Interviewer: The target is a DUF1819 family protein from Burkholderiaceae.

Target sequence: MLGRVAVGVYNAEISAGSLLIPESRRIATLLLSHPSDEQWEAALNDENLLQKKPATARRQARLIRKRLETLDDEGLQLVAGGDSELCRQVLLAAAMRHSRLLSDFIRDVYAADLRRLEHTLNHRQWDGFLAECEHRDETVAQWAVSTREKLFQVIVRILFEAKYLDSTRQRGLTPPLAHPRAKAYLRQLGDLETLERLELLA

Starting binder: MSDEEYRAYLARLFVLAAQDAVEKYVEQTGRPAGSISVQAIIDHYREWSYDVDSDMSDEEIEALAERYVRENLQ

Co-folded model of the target and the binder:
């Protein structure tokens, strides 16, 4: 019998920030210039690209860069220069490509609720979702209660910013139509899983 | 969710953040839990909630922090 210890599938990195749309546009613009490490640090620190306190700027910039590095220059151009709907959907896709937790939540909770004709996201669904995540990745059980709840708050905020929810309080389901250019981009990138989840297909 | 249910939910989120603040304070300083200041709890909550929805006023946050200390640390 060959034993294999599964390494973590999930991480809590999205707890560092929401979708961060204006910040992500600015960082996408910077990344398109292919900055050196020195130019990157100068933009964040000396020029205060994100217009935030230093610790916050570093935390947010790190998260945004990880998301945007799942894309290529075409994807960065859609974020930096696309209209707001296109930008939101490409950023949501990048966030899903970076965070398996977010990607699986959209498949297992949001899309399922939509198919069941549910009107809102219920907090009890988060508890059930995390229980399933623990089955897939035992390290999820080690997350502090505060981390688990912050993750729910951030996922709700992300979906609200992406126009998938009408409010963070009532969490009404308001799925947008998938933008044709976002779909085309993901197809060209070869990421059919993220494409299906963006389209809310199981 | 009614206003009452929502405000109760926000108070529960605050309590979770306050518990985290105390645990980290003890770990980082080695001092007793009861020596944490109300302001340190407030500062931790603001950092915890920075990029998420926070519908509480500064007065509500201060009241929750003072209540937490009174009920759990004294």
């Amino acid at each position: 019998m060959l034993g294999r210890v599964a390494v973590g599938v999930y991480n809590a990195e999205i707890s560092a920030g929401s979708l961060l749309i204006p910040e992500s546009r600015r960082i996408a613009t910077l990344l398109l210039s292919h900055p050196s490490d020195e130019q990157w640090e100068a933009a964040l620190n000396d020029e205060n690209l994100l217009q935030k306190k230093p610790a916050t700027a570093r935390r947010q910039a790190r998260l945004i860069r990880k998301r945007l590095e799942t894309l290529d220059d075409e994807g960065l151009q859609l974020v930096a220069g696309g209209d707001s709907e296109l930008c939101r959907q490409v950023l949501l896709a990048a966030a899903m490509r970076h965070s398996r937790l977010l990607s699986d939540f959209i498949r297992d909770v949001y899309a399922a609720d939509l198919r069941r004709l549910e009107h809102t996201l219920n907090h009890r669904q988060w508890d059930g979702f995390l229980a399933e995540c623990e089955h897939r990745d035992e390290t999820v059980a080690q997350w502090a209660v505060s981390t688990r709840e912050k993750l729910f708050q951030v996922i709700v905020r992300i979906l609200f910013e992406a126009k998938y929810l009408d409010s963070t309080r009532q969490r009404g389901l308001t799925p947008p139509l998938a933008h044709p250019r976002a779909k085309a981009y993901l197809r060209q990138l070869g990421d059919l899983e993220t494409l299906e989840r963006l389209e809310l297909l199981a | 969710m009614s206003d009452e249910e929502y405000r109760a939910y926000l108070a529960r989120l605050f309590v979770l953040a306050a518990q985290d603040a105390v645990e980290k304070y003890v770990e980082q300083t080695g001092r007793p839990a009861g020596s944490i200041s109300v302001q340190a709890i407030i500062d931790h909550y603001r950092e915890w909630s920075y990029d998420v929805d926070s519908d509480m006023s500064d007065e509500e946050i201060e009241a929750l922090a003072e209540r937490y200390v009174r009920e759990n640390l004294q």

Designer: Every structure and outcome here is computed, with nothing measured in a lab.

Interviewer: In the first trial, is L16F expected to increase affinity?

Designer: No change is expected. Leucine in the binder's first helix rests against target V145 and E149. The larger phenylalanine also reaches S146, while binder Y9 loses its hydrogen bond to target E149.

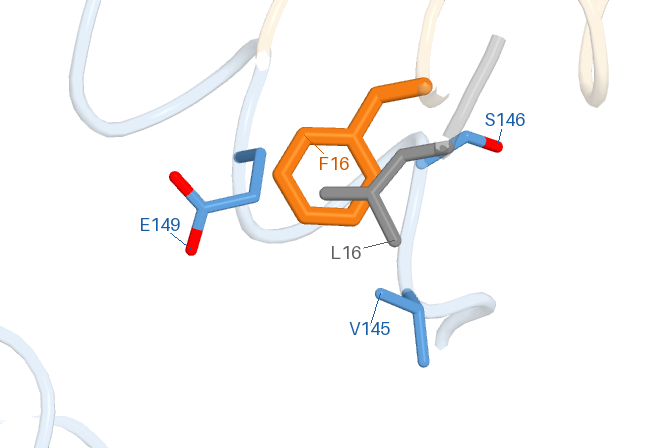
L16F beside target V145, S146 and E149, with the old side chain gray, the new one orange and target residues blue. These views use one predicted model apiece and draw its polar contacts as dashes; only those that persist from model to model count as bonds in the text.

Interviewer: What would you expect from L13Y+E47Q+W48T?

Designer: Much weaker binding, likely. Binder L13 lay against target E149, E47 formed a salt bridge with target R59, and W48 met target K150. The variant has no reliable pose, and the three replacements can't be separated.

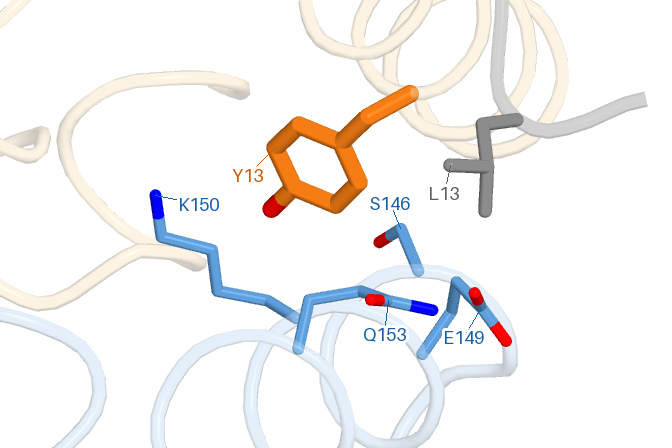
L13Y with target S146, E149, K150 and Q153.

Interviewer: Would I regret ordering D3E?

Designer: Not really; predicted binding is unchanged. Either acid in the first helix pairs with target R169, though binder D53 loses its salt bridge to target R157.

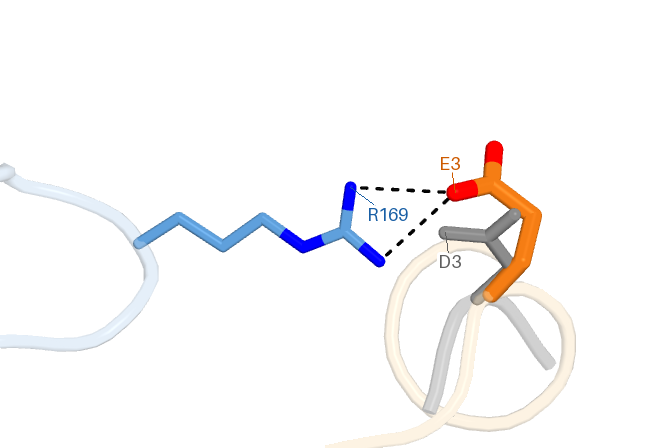
D3E with target R169.

Interviewer: Does D20S reduce affinity?

Designer: No, predicted affinity holds steady. Both side chains only graze target S146 from the first helix, so the charge seems dispensable here. Binder M1 loses a backbone hydrogen bond to target R169.

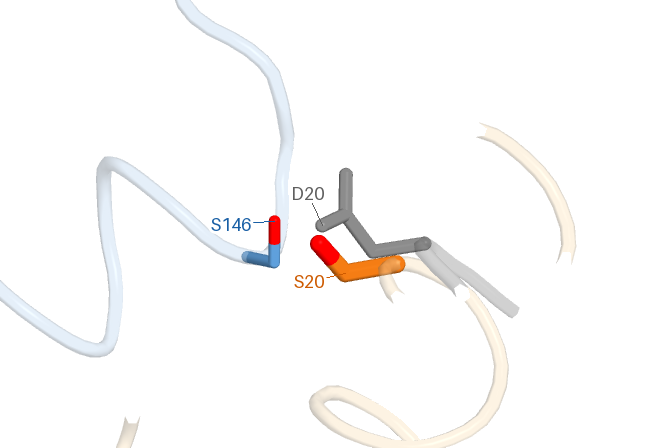
D20S with target S146.

Interviewer: Estimate whether D53Y improves, impairs or maintains binding.

Designer: It likely maintains it. This loop aspartate has a salt bridge to target R157 and a hydrogen bond to T168. Tyrosine keeps neither, which suggests they contribute little.

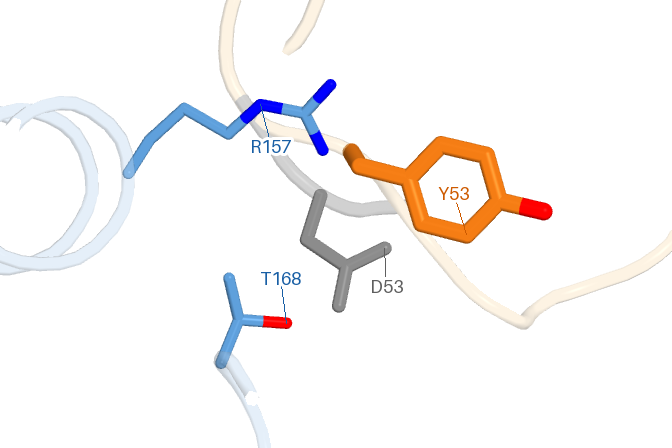
D53Y with target R157 and T168.

Interviewer: How does L13Y+D20Y+D53E look?

Designer: Poor; predicted binding deteriorates. No dependable pose shows what becomes of the contacts with target E149, S146, R157 and T168. Both variants carrying L13Y have fared badly, so tyrosine may be too bulky there, but it is never tried alone.

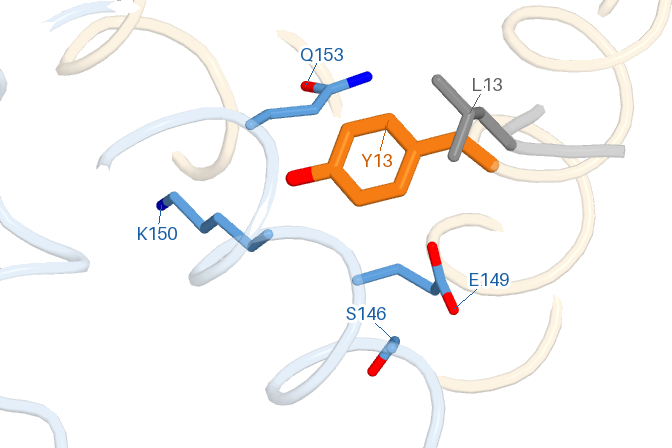
L13Y with target S146, E149, K150 and Q153.

Interviewer: Is V52L expected to increase affinity?

Designer: Yes, an increase is expected, and this becomes the working design. The loop valine touches target Q153 and V154; leucine keeps both and reaches K150. Its extra length probably buries more nonpolar surface, even as binder D53 loses its hydrogen bond to target T168.

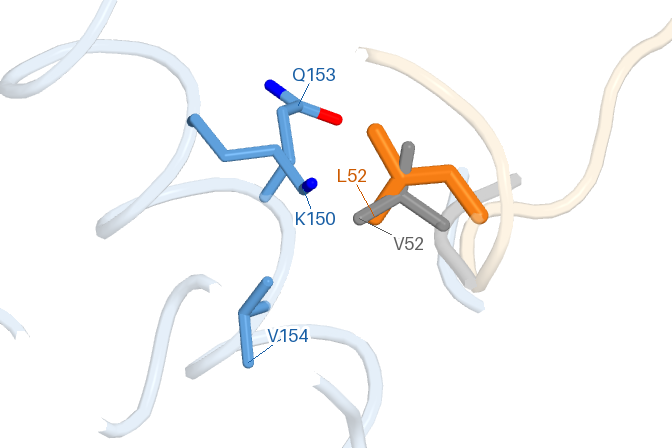
V52L with target K150, Q153 and V154.

Interviewer: What would you expect from L16I?

Designer: Much stronger binding, probably, so it joins V52L in the working design. Isoleucine retains target V145 and E149 and adds S146. Phenylalanine reached S146 without benefit, so that contact alone doesn't explain the gain. Branching near the backbone may simply fit this surface better.

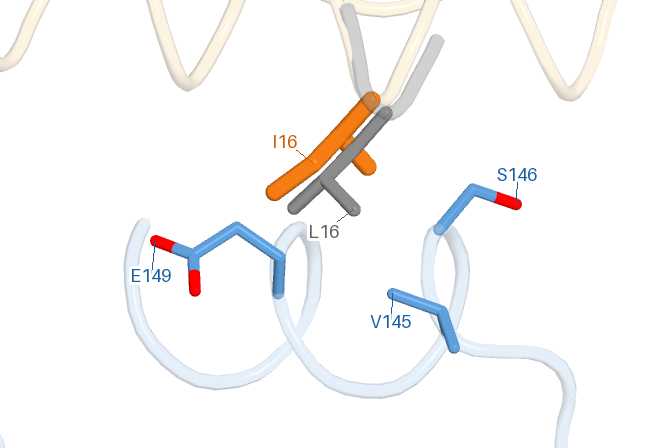
L16I with target V145, S146 and E149.

Interviewer: Would I regret ordering E62R?

Designer: Not really; modelled binding stays level. Neither residue engages the target from the third helix, which may be why reversing the charge is tolerated. Binder M1 gains a backbone hydrogen bond to target Q170.

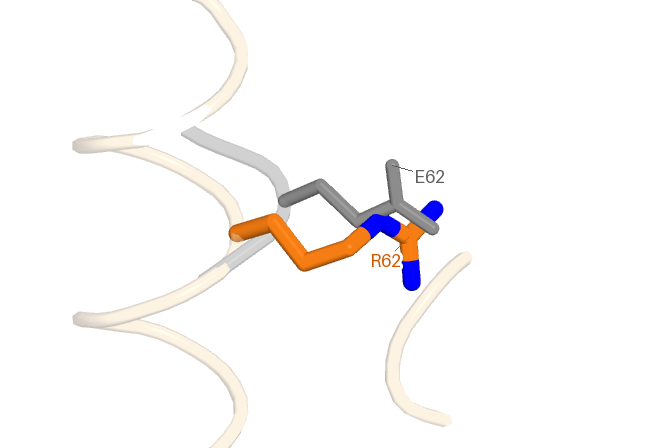
E62R, with no target residue near enough to draw.

Interviewer: Does Y50P reduce affinity?

Designer: Yes, predicted affinity falls. The loop tyrosine lies against target K52 and T56. Proline meets Q153 and V154 instead, and binder L52 loses target K150. Proline restricts the backbone, so it may bend the loop unfavorably.

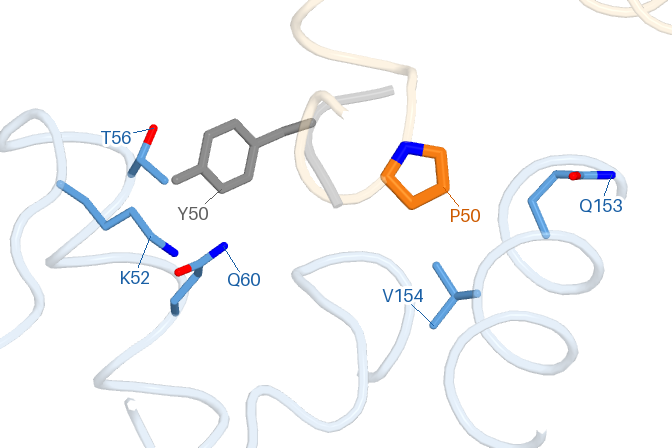
Y50P with target K52, T56, Q60, Q153 and V154.

Interviewer: What's your estimate for Y25H?

Designer: It likely maintains binding. Neither ring makes a lasting target contact from this part of the first helix.

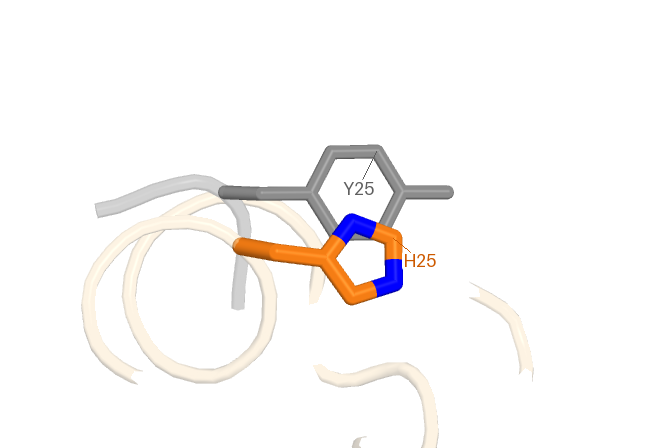
Y25H, with no target residue near enough to draw.

Interviewer: How does I16L+S37T+Y50P look?

Designer: Very poor; predicted binding drops sharply. Leucine touches the same target residues as isoleucine, loop position 37 stays out of contact, and proline loses tyrosine's contacts. Binder W48 loses a hydrogen bond to target S146, L52 and D53 lose contacts, and D51 nears the like-charged target E161, despite some new contacts at binder E47 and W48. Earlier trials cast suspicion on both I16L and Y50P, but their shares are unknown.

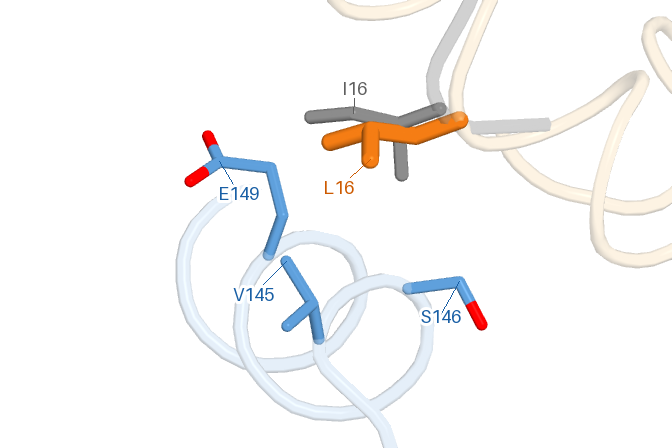
I16L with target V145, S146 and E149.

Interviewer: Is Y6A expected to increase affinity?

Designer: No, a decrease is expected. Alanine still touches target R169 from the first helix, but an aromatic ring presumably covers much more of arginine's long side chain and flat, charged tip.

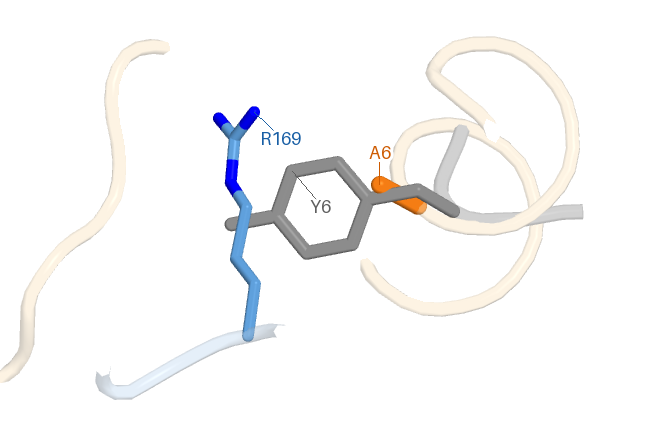
Y6A with target R169.

Interviewer: What would you expect from D3E on the present working design?

Designer: Roughly unchanged binding, probably. The salt bridge with target R169 again survives the longer acid, while binder S2 loses its backbone hydrogen bond to that arginine.

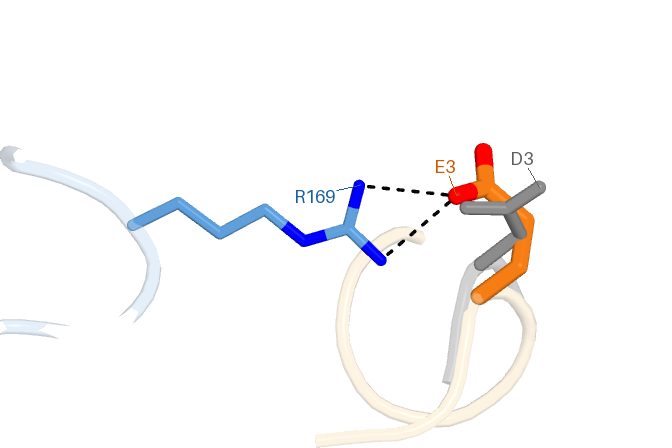
D3E with target R169.

Interviewer: Would I regret ordering K24Y?

Designer: Probably; predicted binding gets worse. Lysine in the first helix only brushes target S146, and tyrosine makes no persistent contact. So small a difference doesn't explain the decline.

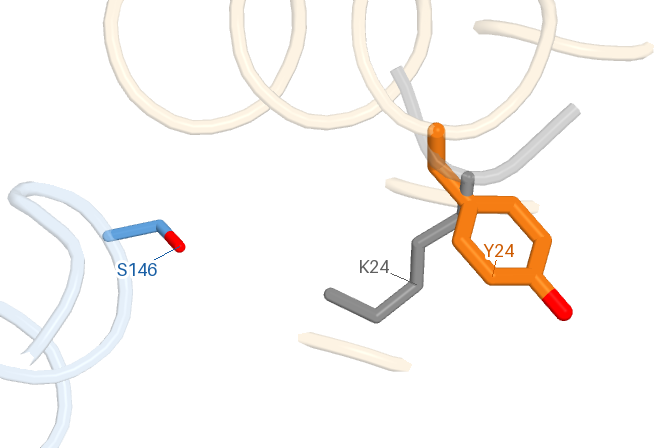
K24Y with target S146.

Interviewer: Does E47Q+Y50V+D51Y reduce affinity?

Designer: No, predicted affinity rises, and all three enter the working design. Binder D51 touched target G17 and hydrogen-bonded to the S18 backbone. Tyrosine spreads across G17, S18, V154 and R157, with a backbone hydrogen bond to R157, and binder W48 gains target Q153.

In exchange, Q47 gives up the salt bridge to target R59, V50 leaves target K52 and T56, and binder S2 and Y9 lose hydrogen bonds. The new ring's broad packing plausibly outweighs these losses, though this trial doesn't isolate it.

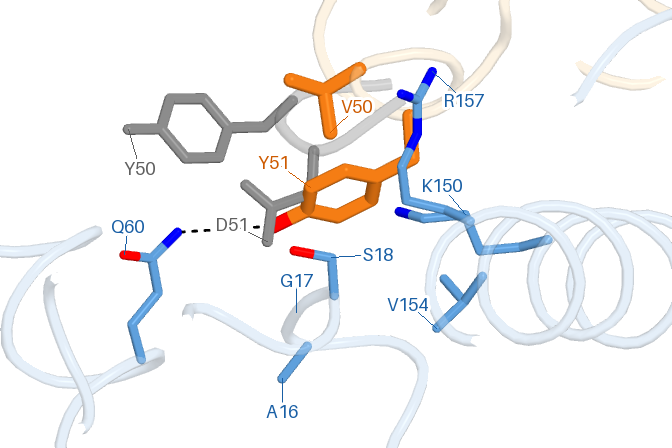
D51Y and Y50V with target A16, G17, S18, Q60, K150, V154 and R157.

Interviewer: Estimate the effect of W48D.

Designer: It likely impairs binding severely. From the second helix, tryptophan lies against target E149, K150 and Q153, with hydrogen bonds to the S146 backbone and, through its own backbone, to K150. Aspartate leaves no trustworthy pose. It probably can't fill that space, and it may repel E149. This also makes W48T a suspect in the second trial.

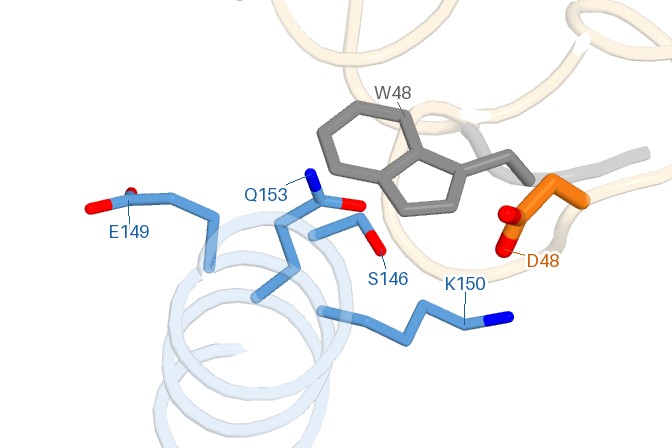
W48D, with the variant laid onto the earlier design's pose, beside target S146, E149, K150 and Q153.

Interviewer: How does D3E+Y51D+D53A look?

Designer: Poor; modelled binding deteriorates. Binder E3 keeps its salt bridge to target R169. D51 gains one with target R157 and touches T168, but abandons G17, S18 and V154. A53 loses the hydrogen bond to target T168, and binder W48 loses its S146 bond and Q153 contact, while Y9 regains a bond to target Q153. Since D3E and a different replacement at 53 were neutral alone, losing Y51 is the likeliest cause, though unproven.

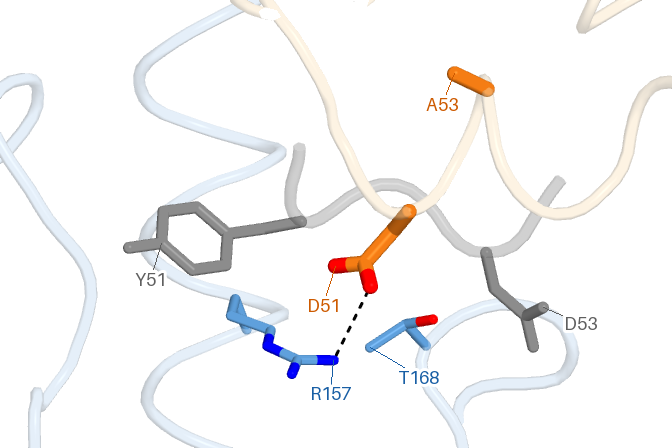
Y51D and D53A, with the old binder laid onto the new pose, beside target R157 and T168.

Interviewer: Which design comes out best overall?

Designer: The one carrying L16I+E47Q+Y50V+D51Y+V52L. It has a confidently modelled interface and is predicted to bind far better than the start.

Final binder: MSDEEYRAYLARLFVIAAQDAVEKYVEQTGRPAGSISVQAIIDHYRQWSVYLDSDMSDEEIEALAERYVRENLQ

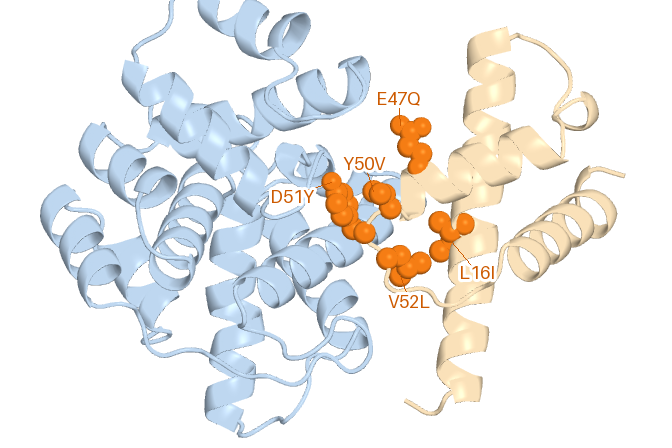
The final complex, with the target pale blue, the binder pale orange and side chains that differ from the start as orange spheres.

Interviewer: What does this target want from a binder?

Designer: The predictions favor well-fitted nonpolar and aromatic side chains along the target helix from V145 to R157. On the binder, that means isoleucine at 16 against target V145 and S146, tryptophan at 48 against E149, K150 and Q153, and leucine at 52 beside Q153. Tyrosine at 51, reaching target G17, S18, V154 and R157, also looks favorable, though it was only tested alongside other replacements. At target R169, they favor the ring of binder Y6 and accept either acid at position 3.

Salt bridges to target R59 and R157 appear expendable, and binder positions 20, 25, 53 and 62 each tolerate the single replacement tried. The predictions argue against aspartate at 48, alanine at 6, proline at 50, tyrosine at 24 and, less certainly, tyrosine at 13.